Mutations in an antibody Fv against an oak cystatin

The target was a cystatin domain-containing protein from Quercus lobata.

Target sequence: MSEEEQQKTEQLGGWVPIPNINDPHVKEIADFAVKEYNMEKQANLKLEGIIKGEKQIVDGVNYGLTLATKDEKGTNKKNKAVVWEKTLEKLSSFTEV

Starting antibody Fv, each chain numbered sequentially: VH: QVQLQESGPGLVAPSQSLSITCTVSGFSLKNANVNWVRQPPGKGLEWLGMIFAGEEVEYNSALKSRLSISKDNSKSQVFLKMNSLHTDDTARYYCAREMNGARMYWGQGTTLTVSS VL: DIVLTQSPASLSASVGETVTITCRASGNVDDDLAWYQQKQGKSPQLLVYYDNYLADGVPSRFSGSGSGTQYSLKINSLQPEDFGSYYCQHSLYNPETFGGGTKLEIK

The two are predicted to dock like this:
Amino acid sequence: MSEEEQQKTEQLGGWVPIPNINDPHVKEIADFAVKEYNMEKQANLKLEGIIKGEKQIVDGVNYGLTLATKDEKGTNKKNKAVVWEKTLEKLSSFTEV
Amino acid sequence: QVQLQESGPGLVAPSQSLSITCTVSGFSLKNANVNWVRQPPGKGLEWLGMIFAGEEVEYNSALKSRLSISKDNSKSQVFLKMNSLHTDDTARYYCAREMNGARMYWGQGTTLTVSS
Amino acid sequence: DIVLTQSPASLSASVGETVTITCRASGNVDDDLAWYQQKQGKSPQLLVYYDNYLADGVPSRFSGSGSGTQYSLKINSLQPEDFGSYYCQHSLYNPETFGGGTKLEIK
């Protein structure tokens, strides 16, 4: 089975690890998630970095990211964010863990 | 070829400070998270902290008051500093490149002995 | 802190046998668990991450499984190069922690 066939099979509805969590597009998804959470909750979290992530190919792409954040008081937090991307990004969930 | 190599002082007296340098090659520090892990002689592994690609740092909360992690992207170097050393800090110190929550590439480690 | 308890602490086995090492977490680590092999005098090497994904270059005789608080590393058909120490690790909470290790020795 070719690498391309394996990737397609692994991505058909299942969650798979993101190969490079520091890819600029993954950073864009993380920034979007924090921005949307801040607007929705009237919060001021700062993204410190991306710890890990998975993606799921459906109708579009779901990104499941674990983020390191810091609030305005300087408290370090870890958050799980799910962002669905098709033509526009949509924050599906954002929770503290 | 991804490589990490630690260098440090080897022997340090109690109450002094430690400075260890991790020199990397085969990848850019601006695109990678790097961890510090130590292993006391004959014992298991202890995570010390991580510096993110964006230069933010997360420390082991139990050790945070004594640790400082920083880097110089242009020199391909990551730095670990630890204050107020005790004999319990005697260990082999490793730097490791993270891949998605796990440590895929490790340095060979450098041994620190804290002894009067 | 999440405590990872590995069992057994040591294990003797023959080449060709199948062994299982377990890692129990004191709290749910949500499949965020990795396994490392460390040979005496060497750096650790990643075997498995996200519970069951093999790292590049790791033989398929290694497999990870589990969920929640219970995880296992299985080594089918042991080879001479498989003897050494094995550690589990989680990265979900601060501090990230490792299990106490399992020493796998040749019988």
């Amino acid at each position: 089975m070719s690498e391309e066939e394996q990737q397609k099979t692994e991505q058909l509805g299942g969650w798979v690890p993101i190969p490079n969590i520091n890819d600029p597009h993954v950073k864009e998804i993380a920034d979007f998630a924090v921005k949307e959470y801040n607007m929705e909750k009237q919060a001021n979290l700062k993204l410190e970095g991306i710890i890990k992530g998975e993606k799921q190919i459906v109708d579009g792409v779901n990104y499941g990211l674990t983020l390191a954040t810091k609030d305005e008081k300087g408290t370090n937090k870890k958050n799980k964010a799910v962002v669905w991307e098709k033509t526009l990004e949509k924050l599906s969930s954002f929770t503290e863990v | 070829q991804v490589q990490l190599q630690e260098s440090g002082p080897g022997l340090v007296a109690p109450s002094q400070s430690l400075s260890i340098t991790c020199t990397v090659s085969g990848f850019s520090l601006k695109n990678a998270n790097v961890n510090w892990v130590r292993q006391p002689p004959g014992k298991g592994l202890e995570w010390l902290g991580m510096i993110f690609a964006g230069e933010e740092v997360e420390y082991n909360s139990a050790l945070k008051s004594r640790l400082s992690i920083s880097k110089d992207n242009s020199k391909s170097q990551v730095f670990l500093k630890m204050n107020s050393l005790h004999t319990d800090d005697t260990a082999r110190y490793y730097c490791a490149r993270e891949m998605n929550g796990a440590r895929m590439y490790w340095g060979q480690g450098t041994t620190l002995t804290v002894s009067s | 802190d999440i405590v990872l308890t590995q069992s057994p602490a040591s294990l003797s086995a023959s080449v060709g046998e199948t062994v299982t090492i377990t890692c129990r977490a004191s709290g749910n680590v949500d499949d965020d668990l990795a396994w490392y092999q460390q040979k005496q005098g060497k750096s650790p090497q990643l075997l498995v991450y996200y519970d069951n994904y093999l790292a590049d270059g790791v033989p398929s005789r290694f497999s990870g499984s589990g969920s929640g608080t219970q995880y296992s590393l299985k080594i089918n058909s042991l080879q001479p190069e498989d003897f050494g120490s094995y550690y589990c690790q989680h990265s979900l909470y601060n501090p990230e922690t490792f299990g106490g290790g399992t020493k796998l020795e040749i019988k």

All structures and binding outcomes described here were predictions, with no experimental measurement behind them.

The first candidate combined heavy-chain N31R/F52L with light-chain Y50K, and predicted binding dropped sharply. In the starting design, the backbone of heavy-chain N31 hydrogen-bonded to target N22, and heavy-chain F52 lay against target G49, I51 and A68. Light-chain Y50 covered target P17, K52 and E54 and bonded to the G53 backbone. The mutant could not be placed reliably, so the loss of two broad aromatic surfaces was only a plausible explanation.

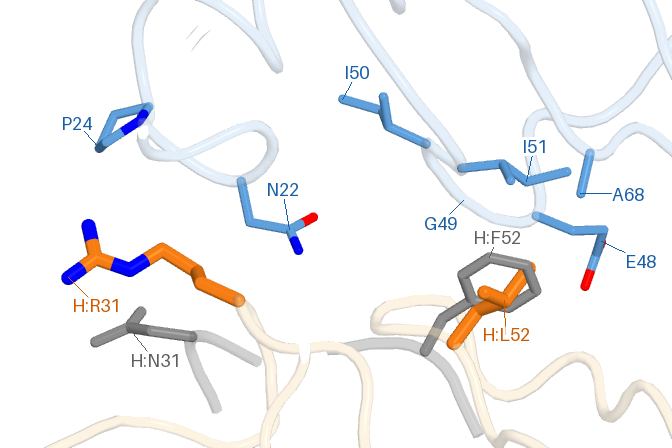
Heavy-chain N31R/F52L near target N22, G49, I51 and A68, with old side chains gray, new ones orange and target residues blue. Each close-up shows one of several predicted models, with close polar atoms joined by dashes; the text counts only contacts that most of the models share.

Modeling suggested that heavy-chain N33I with light-chain Y93Q greatly loosened binding relative to the starting design. Heavy-chain N33 had hydrogen-bonded to target N22 and the I50 backbone, which an isoleucine side chain cannot do, whereas light-chain Y93 only grazed target K78. The lost amide seemed the likelier cause, although no dependable complex emerged.

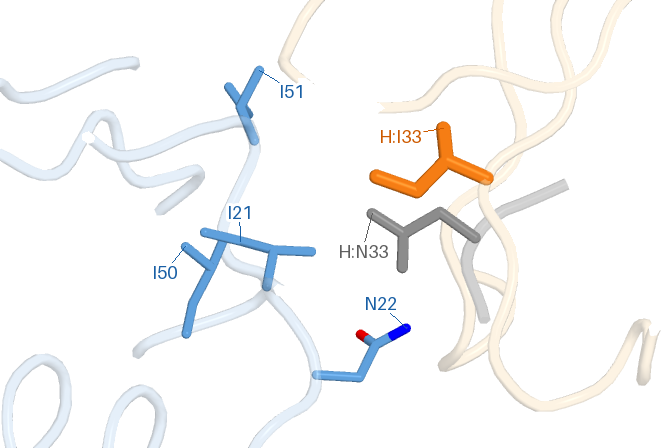
Heavy-chain N33I beside target N22 and I50.

With heavy-chain E56S/M99N, affinity was expected to increase, and this candidate became the best design so far. Heavy-chain E56 had held a negative charge close to target E48; serine removed it and hydrogen-bonded to E48 through both side chain and backbone. Heavy-chain M99 had lacked a stable partner, whereas asparagine bonded to the backbone of target P19 and I21. The antibody shifted, bringing heavy-chain F52 against target E48 and the backbones of heavy-chain A53 and G54 into bonds with that residue's backbone. Heavy-chain N31 and N33 lost their bonds to target N22, and light-chain D30 its salt bridge to target K80. Relieved repulsion and new hydrogen bonds probably outweighed these losses, though neither mutation was tested alone.

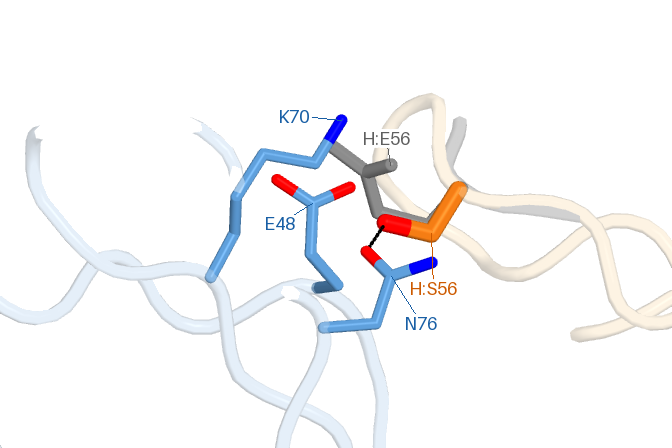
Heavy-chain E56S near target E48, K70 and N76, with the old binder laid onto the new pose.

Heavy-chain E98L/N99S was tried on this new background, and modeled binding fell steeply, leaving no trustworthy structure. The backbone of heavy-chain E98 had bonded to target N22. Serine may have been too short to reach target P19 and I21 as asparagine had, or leucine may have disturbed the loop.

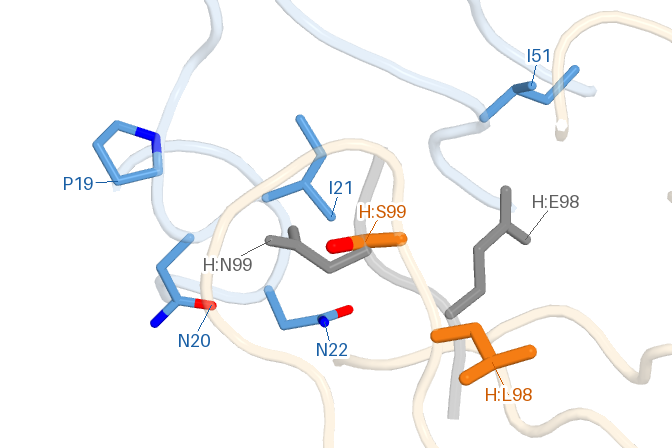
Heavy-chain E98L/N99S near target P19, I21 and N22.

The calculations indicated that heavy-chain E98L/N100Y also greatly loosened binding. Heavy-chain N100 had hydrogen-bonded to the backbone of target I18 and G53, an arrangement that a bulky tyrosine was unlikely to reproduce. However, the mutant's placement was uncertain, and E98L, shared with the preceding candidate, could have accounted for both results.

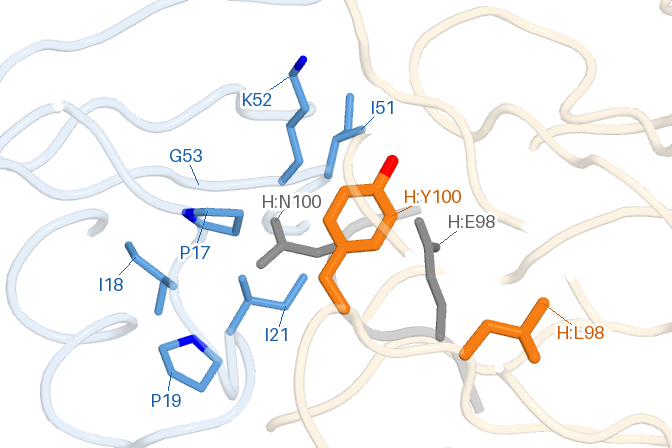
Heavy-chain E98L/N100Y near target I18, I21 and G53.

Under light-chain Y53I/L54E, affinity was predicted to decrease. Isoleucine still rested on target P17, as tyrosine had, and light-chain position 54 made no lasting contact before or after. The contacts explained little, although a flat ring may fit against proline better than a branched side chain does.

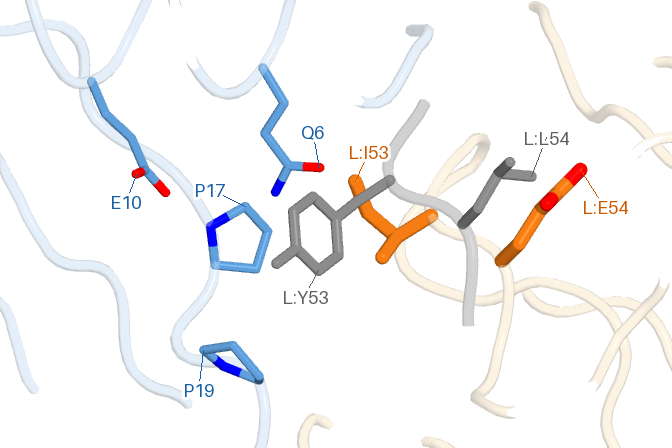
Light-chain Y53I/L54E near target Q6, P17 and P19.

Heavy-chain V57T was paired with light-chain Y53F, and predicted binding held about steady. Phenylalanine kept the contact with target P17 and added V16, while threonine brushed target N76 where valine had had no regular partner. The tyrosine hydroxyl therefore appeared dispensable here. Neither mutation was carried forward.

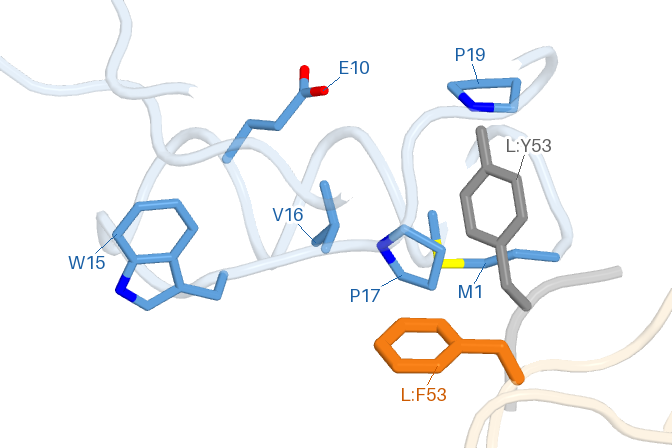
Light-chain Y53F beside target V16 and P17.

The modeled complex suggested that heavy-chain N100G with light-chain Y49K/Y53F loosened binding severely. Glycine forfeited the bonds to target I18 and G53. Light-chain Y49 had rested on target P17, but lysine merely skimmed I18 and P19. A new backbone bond from heavy-chain G101 to target I51 and contact between light-chain Y50 and target K52 did not compensate. Since Y53F, again touching target V16 and P17, had been tolerated earlier, the other two mutations were the likelier causes.

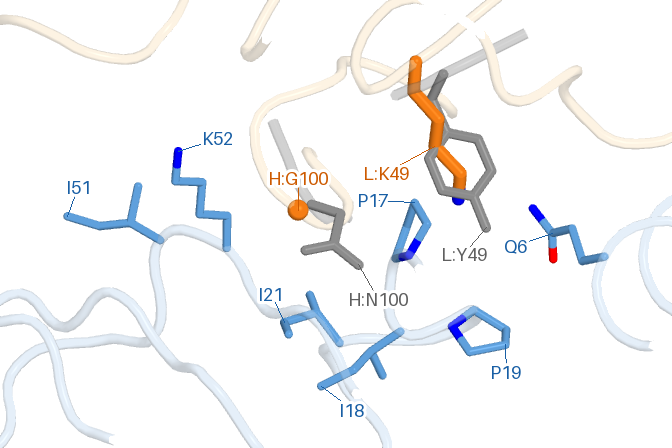
Heavy-chain N100G and light-chain Y49K near target P17, I18, P19 and I51.

With light-chain Y53F/E96F, affinity was expected to decrease greatly, and no reliable binding mode was found. Light-chain Y53 had lain on target P17, a contact phenylalanine had previously preserved. Suspicion thus fell on E96F, although light-chain E96 had no persistent target contact; a large hydrophobic ring there may have disturbed neighboring loops.

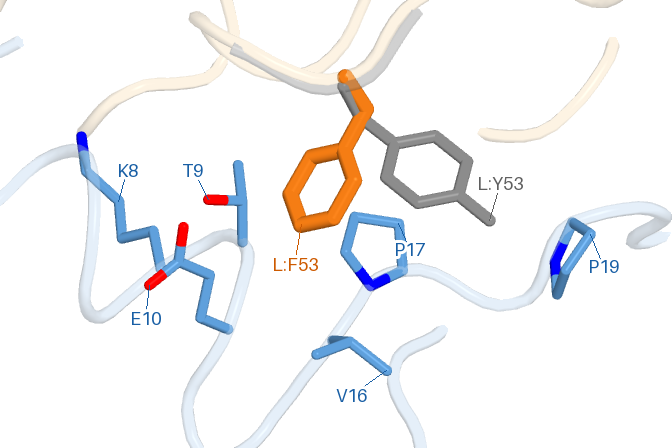
Light-chain Y53F near target E10, V16 and P17.

The next candidate carried heavy-chain N100D and light-chain Y53E, and computed binding dropped. Both new residues touched target P17, but the bonds to target I18 and G53 vanished, perhaps because aspartate lacks the hydrogen-bond donor of asparagine. The antibody moved, restoring the bonds from heavy-chain N31 and N33 to target N22 while losing those from the backbones of heavy-chain A53, G54 and S56 to target E48.

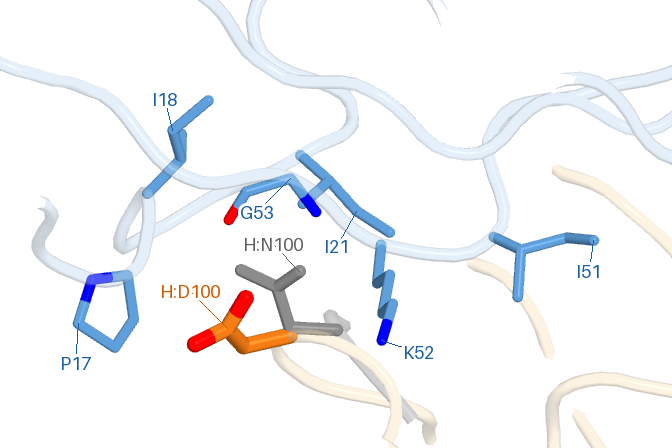
Heavy-chain N100D near target P17, I18 and G53.

Modeling indicated that heavy-chain N33K with light-chain L54V greatly weakened binding, without yielding a credible complex. Light-chain L54 had not engaged the target consistently, whereas heavy-chain N33 had bonded to the target I50 backbone. A long, charged lysine probably suited that position no better than isoleucine had.

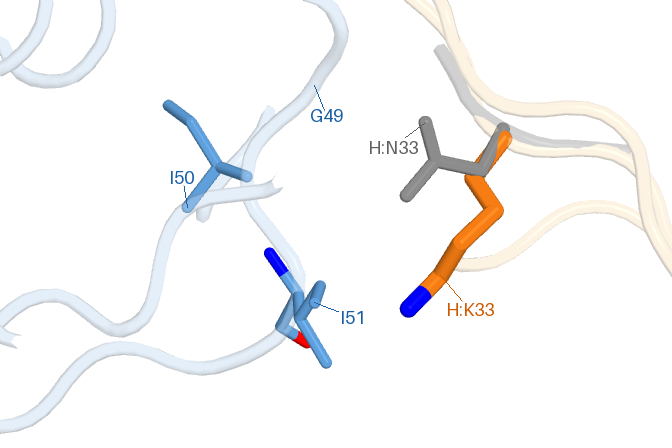
Heavy-chain N33K near target G49, I50 and I51, with the variant laid onto the earlier design's pose.

For heavy-chain N31L/N33L with light-chain N52T, the prediction was a decrease in affinity. Heavy-chain position 31 exchanged a faint contact with target N22 for packing against K27. Light-chain T52 and L54 gained backbone bonds to target M1, and light-chain Y53 reached target M1 and Q6. Against this, heavy-chain L33 lost the bond to target I50, heavy-chain F52 left target G49, and heavy-chain E98 released target N22. These losses apparently mattered more than the gains at the target's amino terminus.

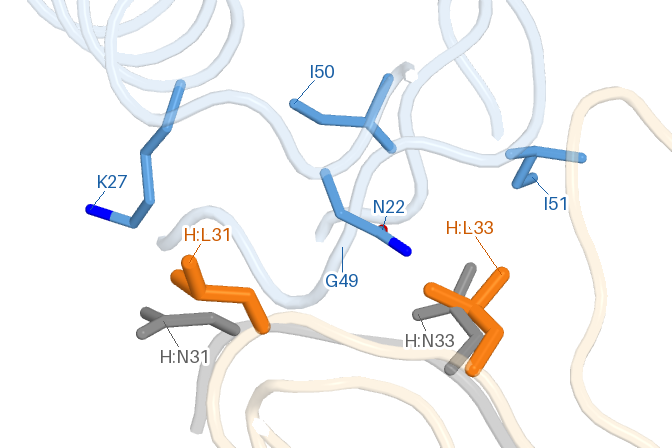
Heavy-chain N31L/N33L near target N22, K27 and I50.

Heavy-chain F52Y was tried with light-chain D51L; predicted binding rose, making this the best design so far. Tyrosine covered the same target residues as phenylalanine, namely E48, G49, I51 and A68, and light-chain position 51 had no stable target contact in either form. The contacts therefore did not explain the gain, and neither mutation could be credited alone.

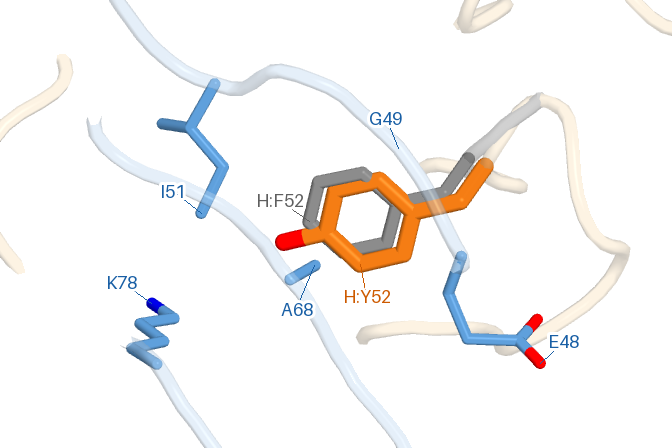
Heavy-chain F52Y beside target E48, G49, I51 and A68.

The modeled complex suggested that heavy-chain E58Q with light-chain Y53L bound far more loosely than that design. Heavy-chain E58 had formed a salt bridge with target K78, whereas neutral glutamine simply leaned on N76. Light-chain Y53 by then touched target M1, Q6 and P17, of which leucine kept only P17. The antibody also shifted, and light-chain Y50 lost a hydrogen bond to target E54. Both the missing charge and the missing ring plausibly contributed.

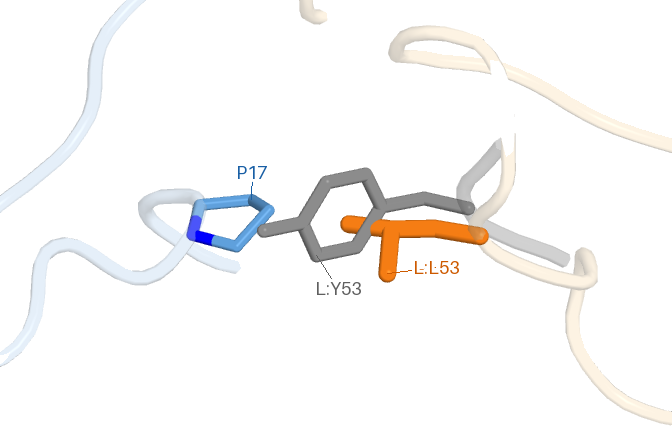
Light-chain Y53L beside target P17, with the old binder laid onto the new pose.

With heavy-chain Y52D/G54A, affinity was expected to fall steeply, and the complex could not be modeled with confidence. Aspartate would have replaced a broad ring with a negative charge beside target E48. Heavy-chain G54 had bonded to the backbone of that same residue, possibly in a conformation less accessible to alanine.

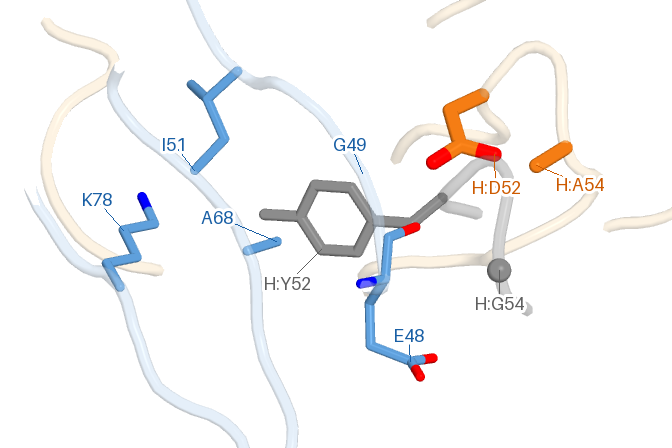
Heavy-chain Y52D/G54A near target E48, G49 and I51.

Heavy-chain S56T with light-chain N52R left predicted binding essentially unchanged and was not retained. Threonine preserved the hydroxyl of serine and its hydrogen bonds to target E48 and K70. Arginine kept the packing and backbone bond that asparagine had made with target M1, suggesting little dependence on that side chain's identity.

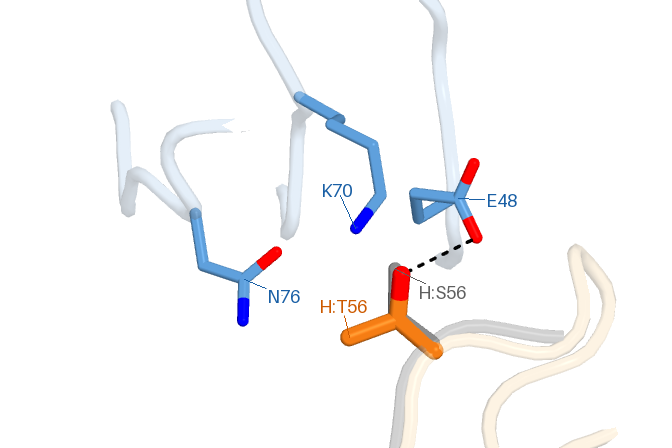
Heavy-chain S56T near target E48, K70 and N76.

The model suggested that heavy-chain A53S/E58P with light-chain L54F greatly loosened binding. Serine added a bond to the target E48 backbone, phenylalanine made fuller contact with target M1, and bonds appeared elsewhere to target W15, I51 and K78. Proline, however, abolished the salt bridge to K78, while heavy-chain S56 lost its side-chain bonds to target E48 and K70 and heavy-chain Y52 left target G49. Both candidates lacking heavy-chain E58 had now fared very poorly, consistent with an important role for its charge.

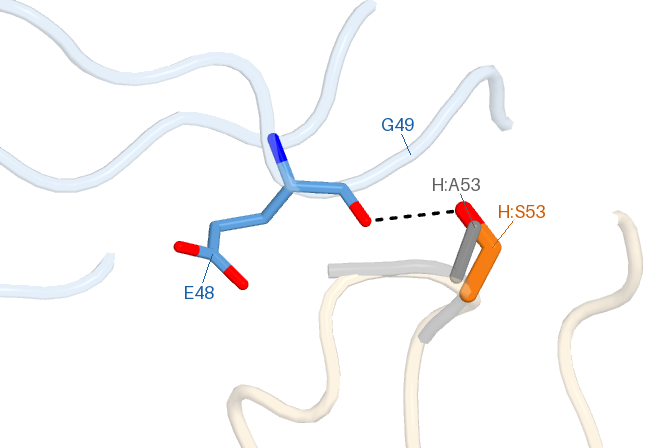
Heavy-chain A53S beside target E48 and G49.

With heavy-chain N31D/G101A and light-chain Y50H, affinity was predicted to increase, and all three mutations were kept. Glycine had only grazed target I51, whereas alanine formed a backbone bond to it, and the adjacent heavy-chain N100 settled against target K52. Histidine retained the packing on target P17 and E54 and the hydrogen bond to E54, while heavy-chain position 31 remained marginal to target N22. Alanine may have steadied the loop, but its contribution was not isolated.

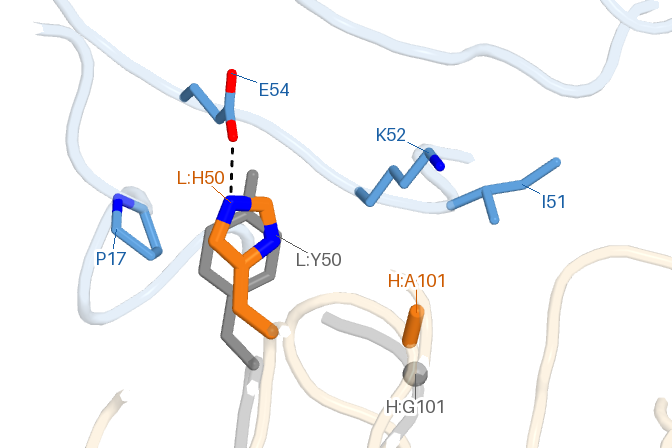
Heavy-chain G101A and light-chain Y50H near target P17, I51, K52 and E54.

The best design overall thus carried heavy-chain N31D/F52Y/E56S/M99N/G101A and light-chain Y50H/D51L. It was predicted to bind far better than the starting design, through a confidently modeled interface.

Final sequence: VH: QVQLQESGPGLVAPSQSLSITCTVSGFSLKDANVNWVRQPPGKGLEWLGMIYAGESVEYNSALKSRLSISKDNSKSQVFLKMNSLHTDDTARYYCARENNAARMYWGQGTTLTVSS VL: DIVLTQSPASLSASVGETVTITCRASGNVDDDLAWYQQKQGKSPQLLVYHLNYLADGVPSRFSGSGSGTQYSLKINSLQPEDFGSYYCQHSLYNPETFGGGTKLEIK

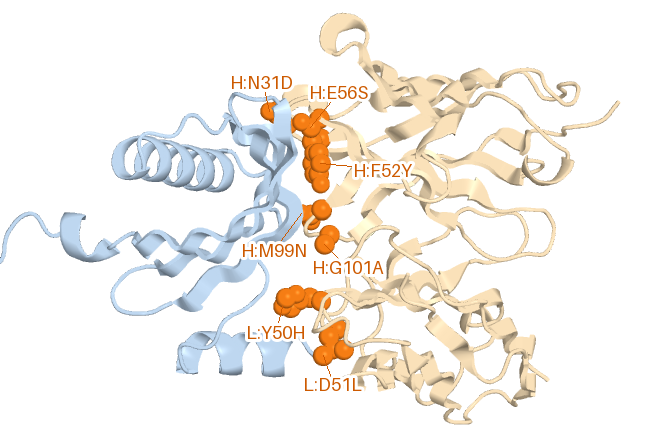
The whole final complex, with the target pale blue, the binder pale orange and side chains that differ from the start as orange spheres.

Taken together, the predictions favored a heavy chain that hydrogen-bonded to the target's exposed backbone, although the combined mutations left each individual preference an inference. Asparagine suited heavy-chain positions 33, 99 and 100, facing target I50, P19 with I21, and I18 with G53, respectively, and heavy-chain A101 added a backbone bond to target I51. Around target E48, the preferred heavy-chain residues were an aromatic at 52, small residues at 53 and 54, and serine or threonine at 56, with glutamate at 58 pairing with target K78.

In the light chain, the predictions favored aromatic rings at positions 49, 50 and 53 around target P17, alongside the unvaried salt bridge from light-chain D32 to target K52. They disfavored acidic side chains beside target E48, replacement of the backbone-binding asparagines, loss of the rings or of heavy-chain E58, and probably large hydrophobic residues at heavy-chain 98 or light-chain 96. Extra contacts with target M1 did not offset losses in the central network.